User: The target is a bacterial L-rhamnose 1-epimerase.

Target sequence: MFQFRVRPDRLDEYARRHAEVWPEMLRALHETGWENYSIFTRPDGLVVGYFETEDLDAAQAGMAAREVNARWQAEMAEFFDGAGPDAEMDQLTEVFHLETQLAAAEAADAGAAVGHATDRADQADQD

Starting binder: QSPFEVAIRRIREMIAQGDRDPLKASAISAEAVRLLKEEPGHPYAPELKRDLRALVKYAFHFQ

Predicted complex (target, then binder):
């Protein structure tokens, strides 16, 4: 998950350009391992991107290696204040994932139930 | 010089010169990816991977 900023006065055009992304760009993203990729905007120019991948380095290097991505970079430049650090994607840290914590909690509950049954049934049978 | 050493030098020179040409960055990245696929066990592969990651961060600005 990452964030960056677009000029607020250009945000409507930015969103319009993303409603009809070039088919060659769509194929490149898919082929390089970007999955469940969504881009969200806020009126003040904040943009948040979420995607999933099996290998983050390979996904990013794969896109960097595509000529269509170089053309996309040139096309998108007008929406940012310069090509420097302000346009850089900020990778965000995940601090909560429901399914992971729920699975751990359910495993702990199942282990506690097994432990109680084992105690009642006498531990000598388990050696 | 091996092609791995050439690719590493091209990445470092592009960043050191402040060169932001996206077509040049794409071509350098494509060669690096090709080398890493063909010879993943090459002695210079770990270094090329690190330099490629730096190039991607340096040149891959806009979504």

Advisor: All structures and effects described here come from computational prediction, and real binding may differ.

User: The binder's Ala30, in helix 2, rests on target Ala65. Its loop residue Phe62 lies against target Gln73, Met76, Ala77 and Phe80, with a backbone hydrogen bond to Gln73. Does Ala30Met with Phe62Ile disrupt association?

Advisor: Yes, association is predicted to be severely disrupted, and no reliable bound arrangement emerges. Crowding at position 30 or poorer filling at 62 could be responsible.

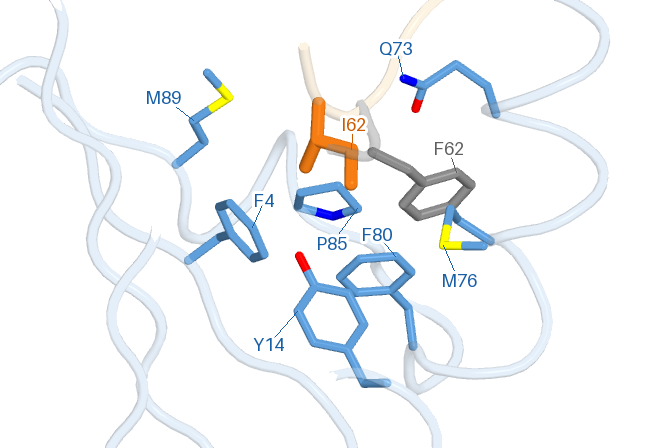
Phe62Ile near target Gln73, Met76 and Phe80, with the old side chain gray, the new one orange and target residues blue. Here and below, any dashes link polar atoms that lie close in one sampled model; the text follows the consensus of the predictions, so the two can differ.

User: Binder Ala59, in helix 3, only grazes target Gln73. Is a variant combining Ala59Pro and Phe62Tyr likely to gain or lose affinity?

Advisor: It is predicted to lose a great deal. The binder shifts, with Tyr62 now against target Trp34 and Met89, and Pro59 brushing Pro85. Proline may distort the helix end, though the added hydroxyl could also matter.

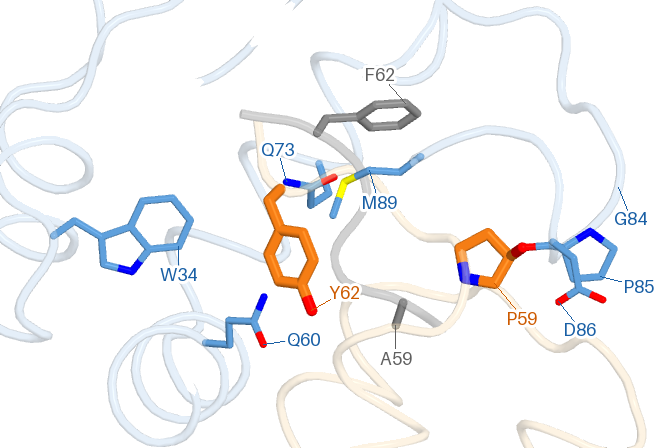
Phe62Tyr and Ala59Pro near target Trp34, Pro85 and Met89, with the old binder laid onto the new pose.

User: Binder Gln63, the terminal residue, touches target Phe2, Phe4 and Met89 and hydrogen-bonds to His18, Trp72 and Tyr37. Is binding tighter, looser or the same with Phe62Ile plus Gln63His?

Advisor: Looser, by prediction. Ile62 moves to target Phe2 and Trp34, while His63 takes over Met76 and Phe80 and makes backbone hydrogen bonds to Tyr14 and His18. Its ring may partly stand in for the missing phenylalanine.

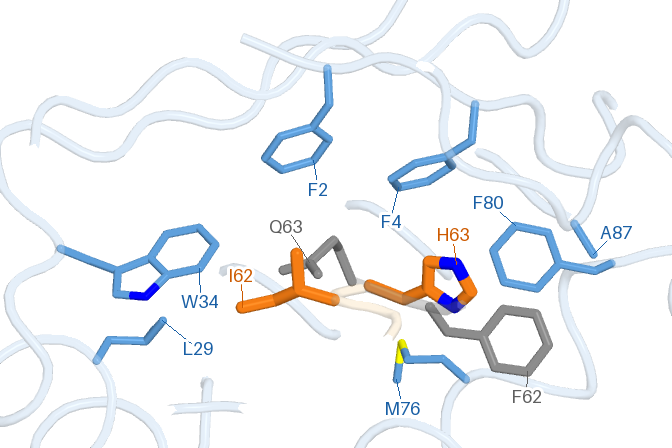
Gln63His and Phe62Ile among target Phe2, Trp34, Met76 and Phe80.

User: Binder Ser29, in helix 2, sits against target Ala64 and Ala65. Does Ser29Asp with Phe62Asp disrupt association?

Advisor: Yes, the predicted disruption is severe, with no dependable placement. Both substitutions bring negative charge to largely nonpolar surfaces, where shedding water is probably costly.

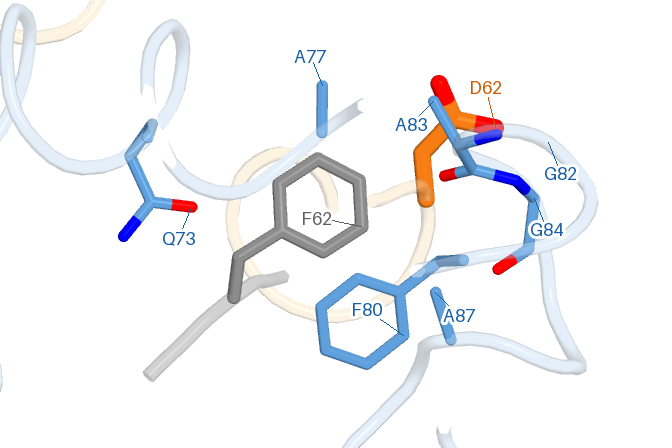
Phe62Asp near target Gln73, Ala77 and Phe80, with the variant laid onto the earlier pose.

User: Would Phe62Thr alone, changing the side chain against target Met76 and Phe80, gain or lose affinity?

Advisor: A large loss is expected, and the binder finds no convincing position. Threonine is probably too short and polar to cover that hydrophobic patch.

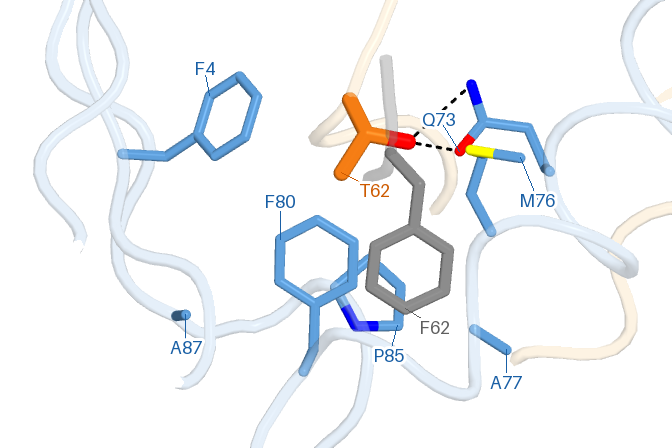
Phe62Thr beside target Met76, Ala77 and Phe80.

User: The backbone of binder His61, in the terminal loop, hydrogen-bonds to target Gln73. What is the verdict on Ala30Ser with His61Phe?

Advisor: Much looser in the prediction, with no trustworthy complex. Serine may suit the helix and target Ala65 less well than alanine, but the two substitutions cannot be separated.

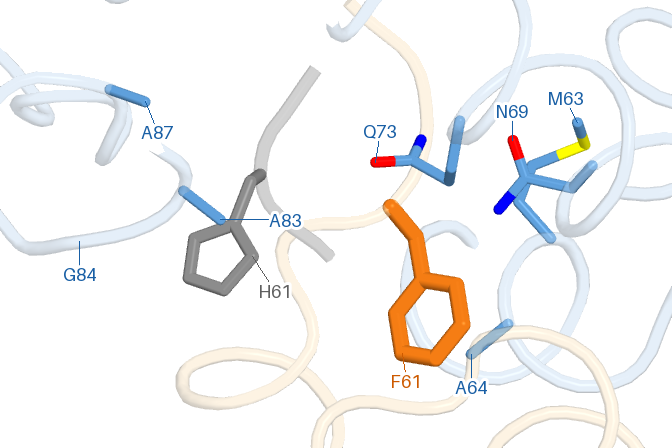
His61Phe near target Asn69 and Gln73, with the variant laid onto the earlier pose.

User: Binder Arg20, in the loop before helix 2, just brushes target Ala83. Does Arg20Met disrupt association?

Advisor: Yes, heavily, according to the model. Met20 has no lasting target contact. Farther away, Phe62 leaves target Met76, and Gln63 loses its hydrogen bond to target Tyr37. The local contacts do not explain so large an effect.

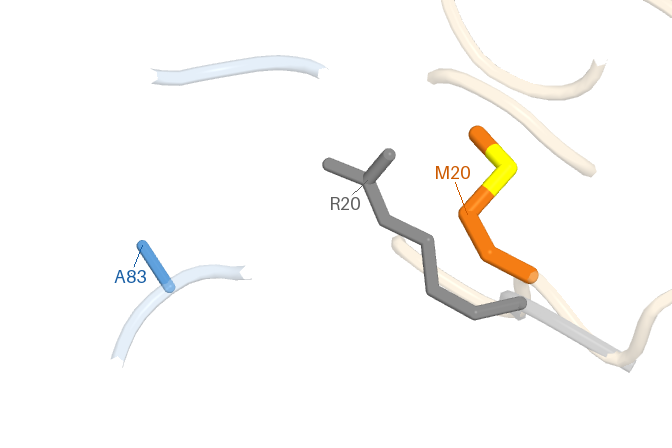
Arg20Met beside target Ala83.

User: Binder Lys57, in helix 3, makes no consistent target contact. Is Lys57Ile likely to gain or lose affinity?

Advisor: It is predicted to lose substantially, leaving no reliable binding mode. Contacts offer no explanation, though a beta-branched residue might unsettle the helix leading into the terminal loop.

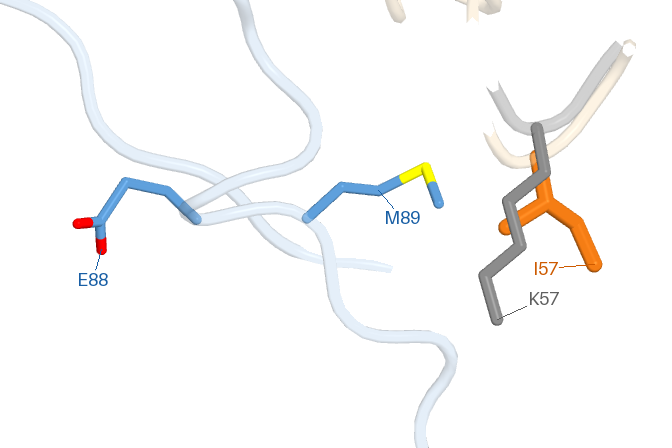
Lys57Ile with target Glu88 and Met89.

User: Ala30Arg and Ala59Ser change the binder alanines beside target Ala65 and Gln73, respectively. Together, are they tighter, looser or the same?

Advisor: Far looser, as modelled, without a credible docked structure. Arginine may be too bulky to fit against target Ala65, although Ser59 could contribute.

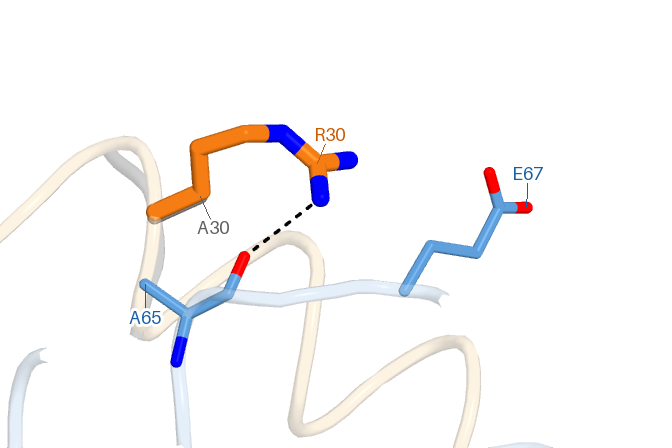
Ala30Arg near target Ala65 and Glu67.

User: Does Phe62Ile by itself, at the target's Met76 and Phe80 patch, disrupt association?

Advisor: Yes, severe disruption is predicted, and the placement becomes uncertain. This substitution alone is therefore enough to do the damage. Hydrophobicity seems insufficient here, and the reach and flat face of a ring probably matter.

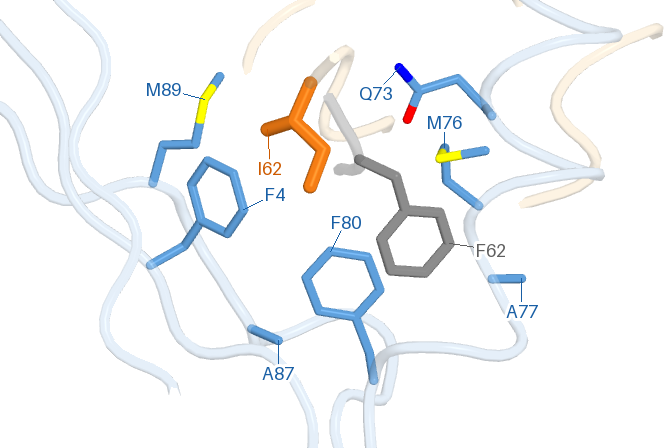
Phe62Ile among target Gln73, Met76, Ala77 and Phe80.

User: Binder Ser26, in helix 2, hydrogen-bonds to the backbone of target Ala64, Arg66 and Glu67. Would Ser26Met with Phe62Ile gain or lose affinity?

Advisor: A steep loss is expected, with no well-defined complex. Methionine cannot make the hydroxyl's bonds, but Phe62Ile is so damaging alone that the cost of Met26 is unknown.

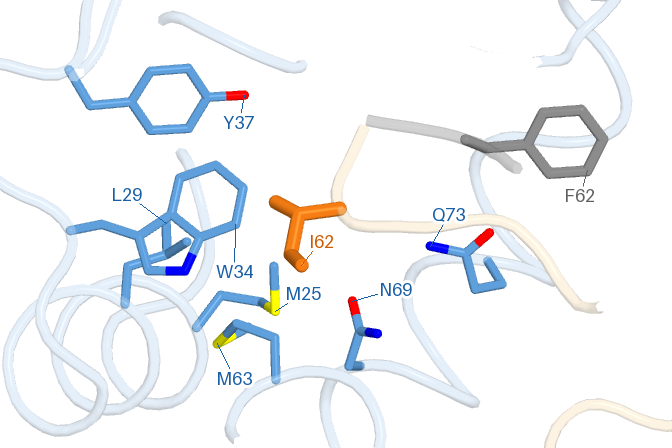
Phe62Ile near target Trp34, Tyr37 and Gln73, with the variant laid onto the earlier pose.

User: Binder Arg53, in helix 3, lies against target Asp57 and forms a salt bridge with it. What is the verdict on Arg53Met?

Advisor: Tighter, by prediction, so this variant replaces the starting binder as the current lead. Met53 still rests on target Asp57 without the salt bridge. An exposed ion pair often contributes little, and methionine may preserve the packing with less cost in shedding water.

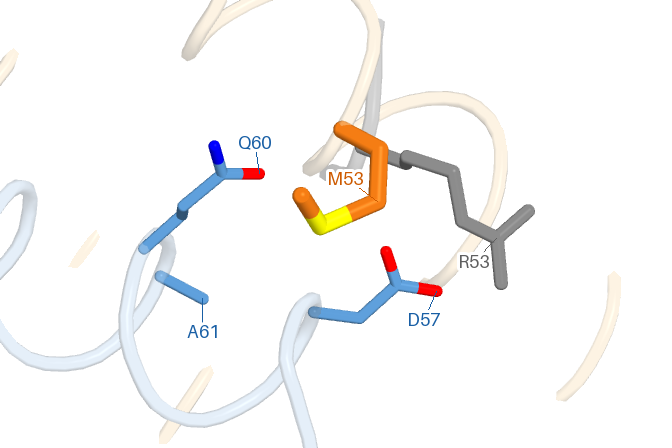
Arg53Met beside target Asp57, Gln60 and Ala61.

User: In the current lead, Pro22 in helix 2 touches target Ala70, while His61 touches target Asp86 and bonds through its backbone to Gln73. Does adding Pro22Leu and His61Trp disrupt association?

Advisor: No, association is predicted to be promoted, and both join Met53 in the current lead. Leu22 reaches target Ala70 and Gln73, while Trp61 spreads over Gln73, Ala77 and Pro85. The binder's Ala59 gains a backbone hydrogen bond to Gln73 as Phe62 loses its own, and Phe60 trades Gln73 for Ala70. The larger side chains plausibly bury more surface, but neither can be credited alone.

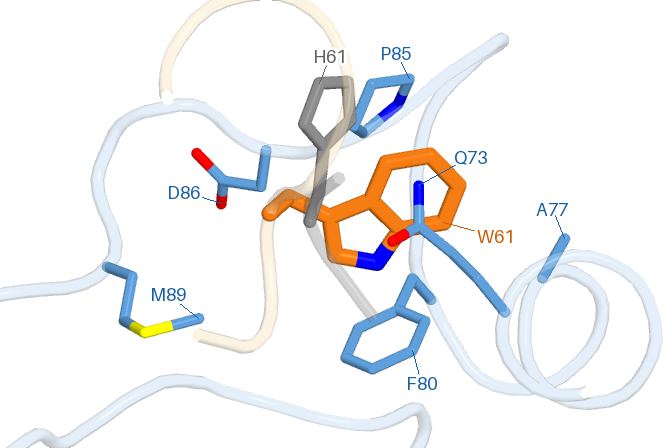
His61Trp among target Gln73, Ala77, Pro85 and Asp86.

User: Binder Gln63 now only skims target Asn69. Is Gln63Tyr likely to gain or lose affinity relative to the current lead?

Advisor: It is predicted to lose affinity. Tyr63 contacts target Phe4 and Gln73 and makes a backbone hydrogen bond to Trp72, but binder Ala59 loses its bond to Gln73. Accommodating the ring may pull the loop from a better arrangement.

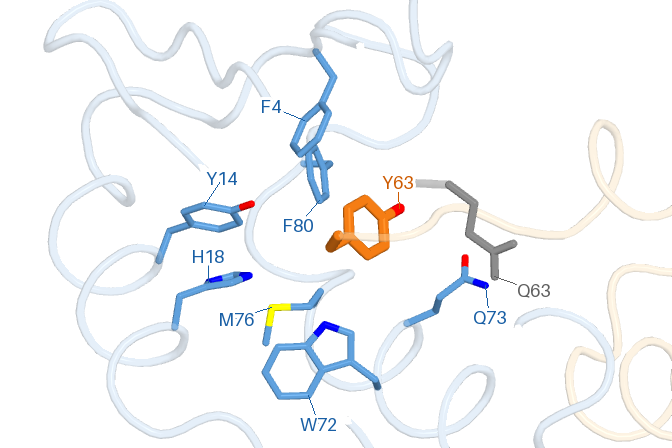
Gln63Tyr near target Phe4, Trp72 and Gln73, with the old binder laid onto the new pose.

User: Binder Val33, in helix 2, sits on target Ala61 and Ala65. Is Val33Tyr tighter, looser or the same?

Advisor: Looser, the model suggests. Tyr33 adds target Gly62, and binder Phe62 regains Met76 and Phe80. However, the binder's Ser29, Val56 and Trp61 lose target Ala65, Ala64 and Gln73, respectively. The ring may wedge the closely packed helices apart.

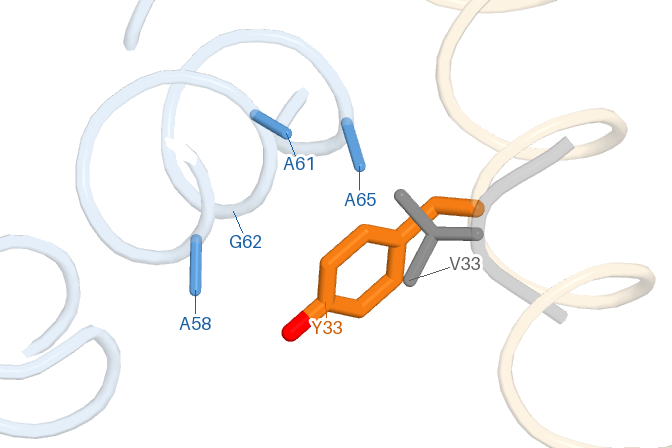
Val33Tyr against target Ala61, Gly62 and Ala65.

User: In the current lead, loop residue Phe60 covers target Ala64 and Ala70, and Arg20 has no persistent target contact. Does Arg20Met with Phe60Leu disrupt association?

Advisor: Yes, the predicted disruption is large. Met20 stays clear of the target. Leu60 keeps Ala64 and makes a backbone hydrogen bond to Asn69 but loses Ala70, and binder Ala59 and Trp61 both leave target Gln73. The smaller side chain may anchor the loop poorly, though Arg20Met was already harmful alone in the starting binder.

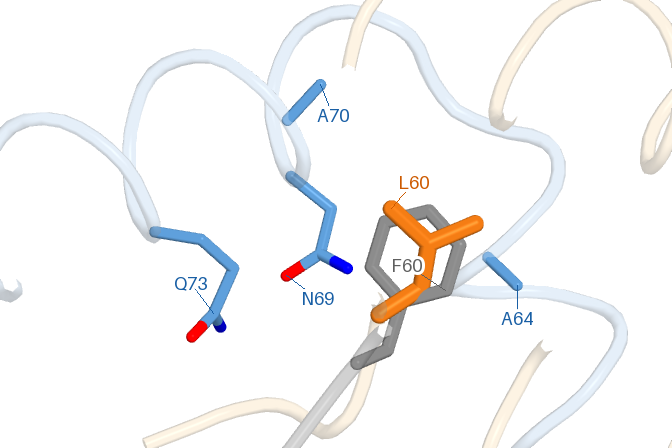
Phe60Leu near target Ala64, Asn69, Ala70 and Gln73.

User: Which design is best overall, and what does this target want from a binder?

Advisor: The best carries Pro22Leu, Arg53Met and His61Trp. It is predicted to bind far better than the starting binder, with a confidently modelled interface.

Its sequence: QSPFEVAIRRIREMIAQGDRDLLKASAISAEAVRLLKEEPGHPYAPELKRDLMALVKYAFWFQ

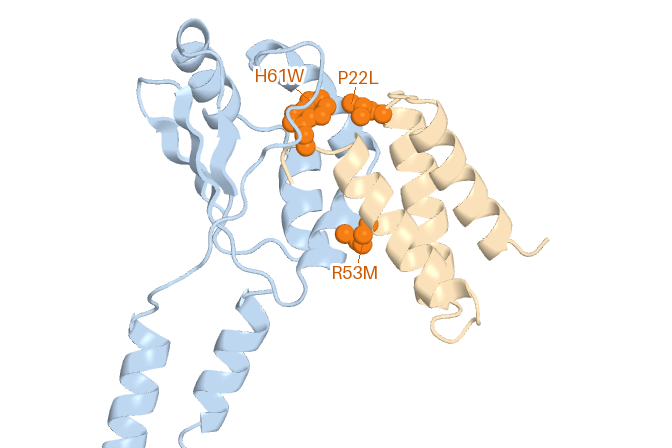
The final complex, with the target pale blue, the binder pale orange and side chains that differ from the start as orange spheres.

The predictions favor compact binder residues against the target's alanine-rich surface at Ala61, Ala64 and Ala65: Ser29, Ala30 and Val33, backed by Leu52 and Val56. Ser26 supplies a hydroxyl to the target backbone, though its contribution is not isolated. Opposite target Asp57, methionine at 53 is preferred to a salt-bridging arginine.

They also favor larger hydrophobic groups around target Ala70, Gln73, Ala77 and Pro85, supplied by Leu22 and Trp61 as a pair, alongside Phe60 and Ala59's backbone hydrogen bond. Phe62 ends up against target Met89, and every variant replacing it in the starting binder fares worse.

The changes they disfavor are isoleucine or threonine at 62, tyrosine at 33 or 63, and Arg20Met or Lys57Ile, even though those two positions make little or no target contact.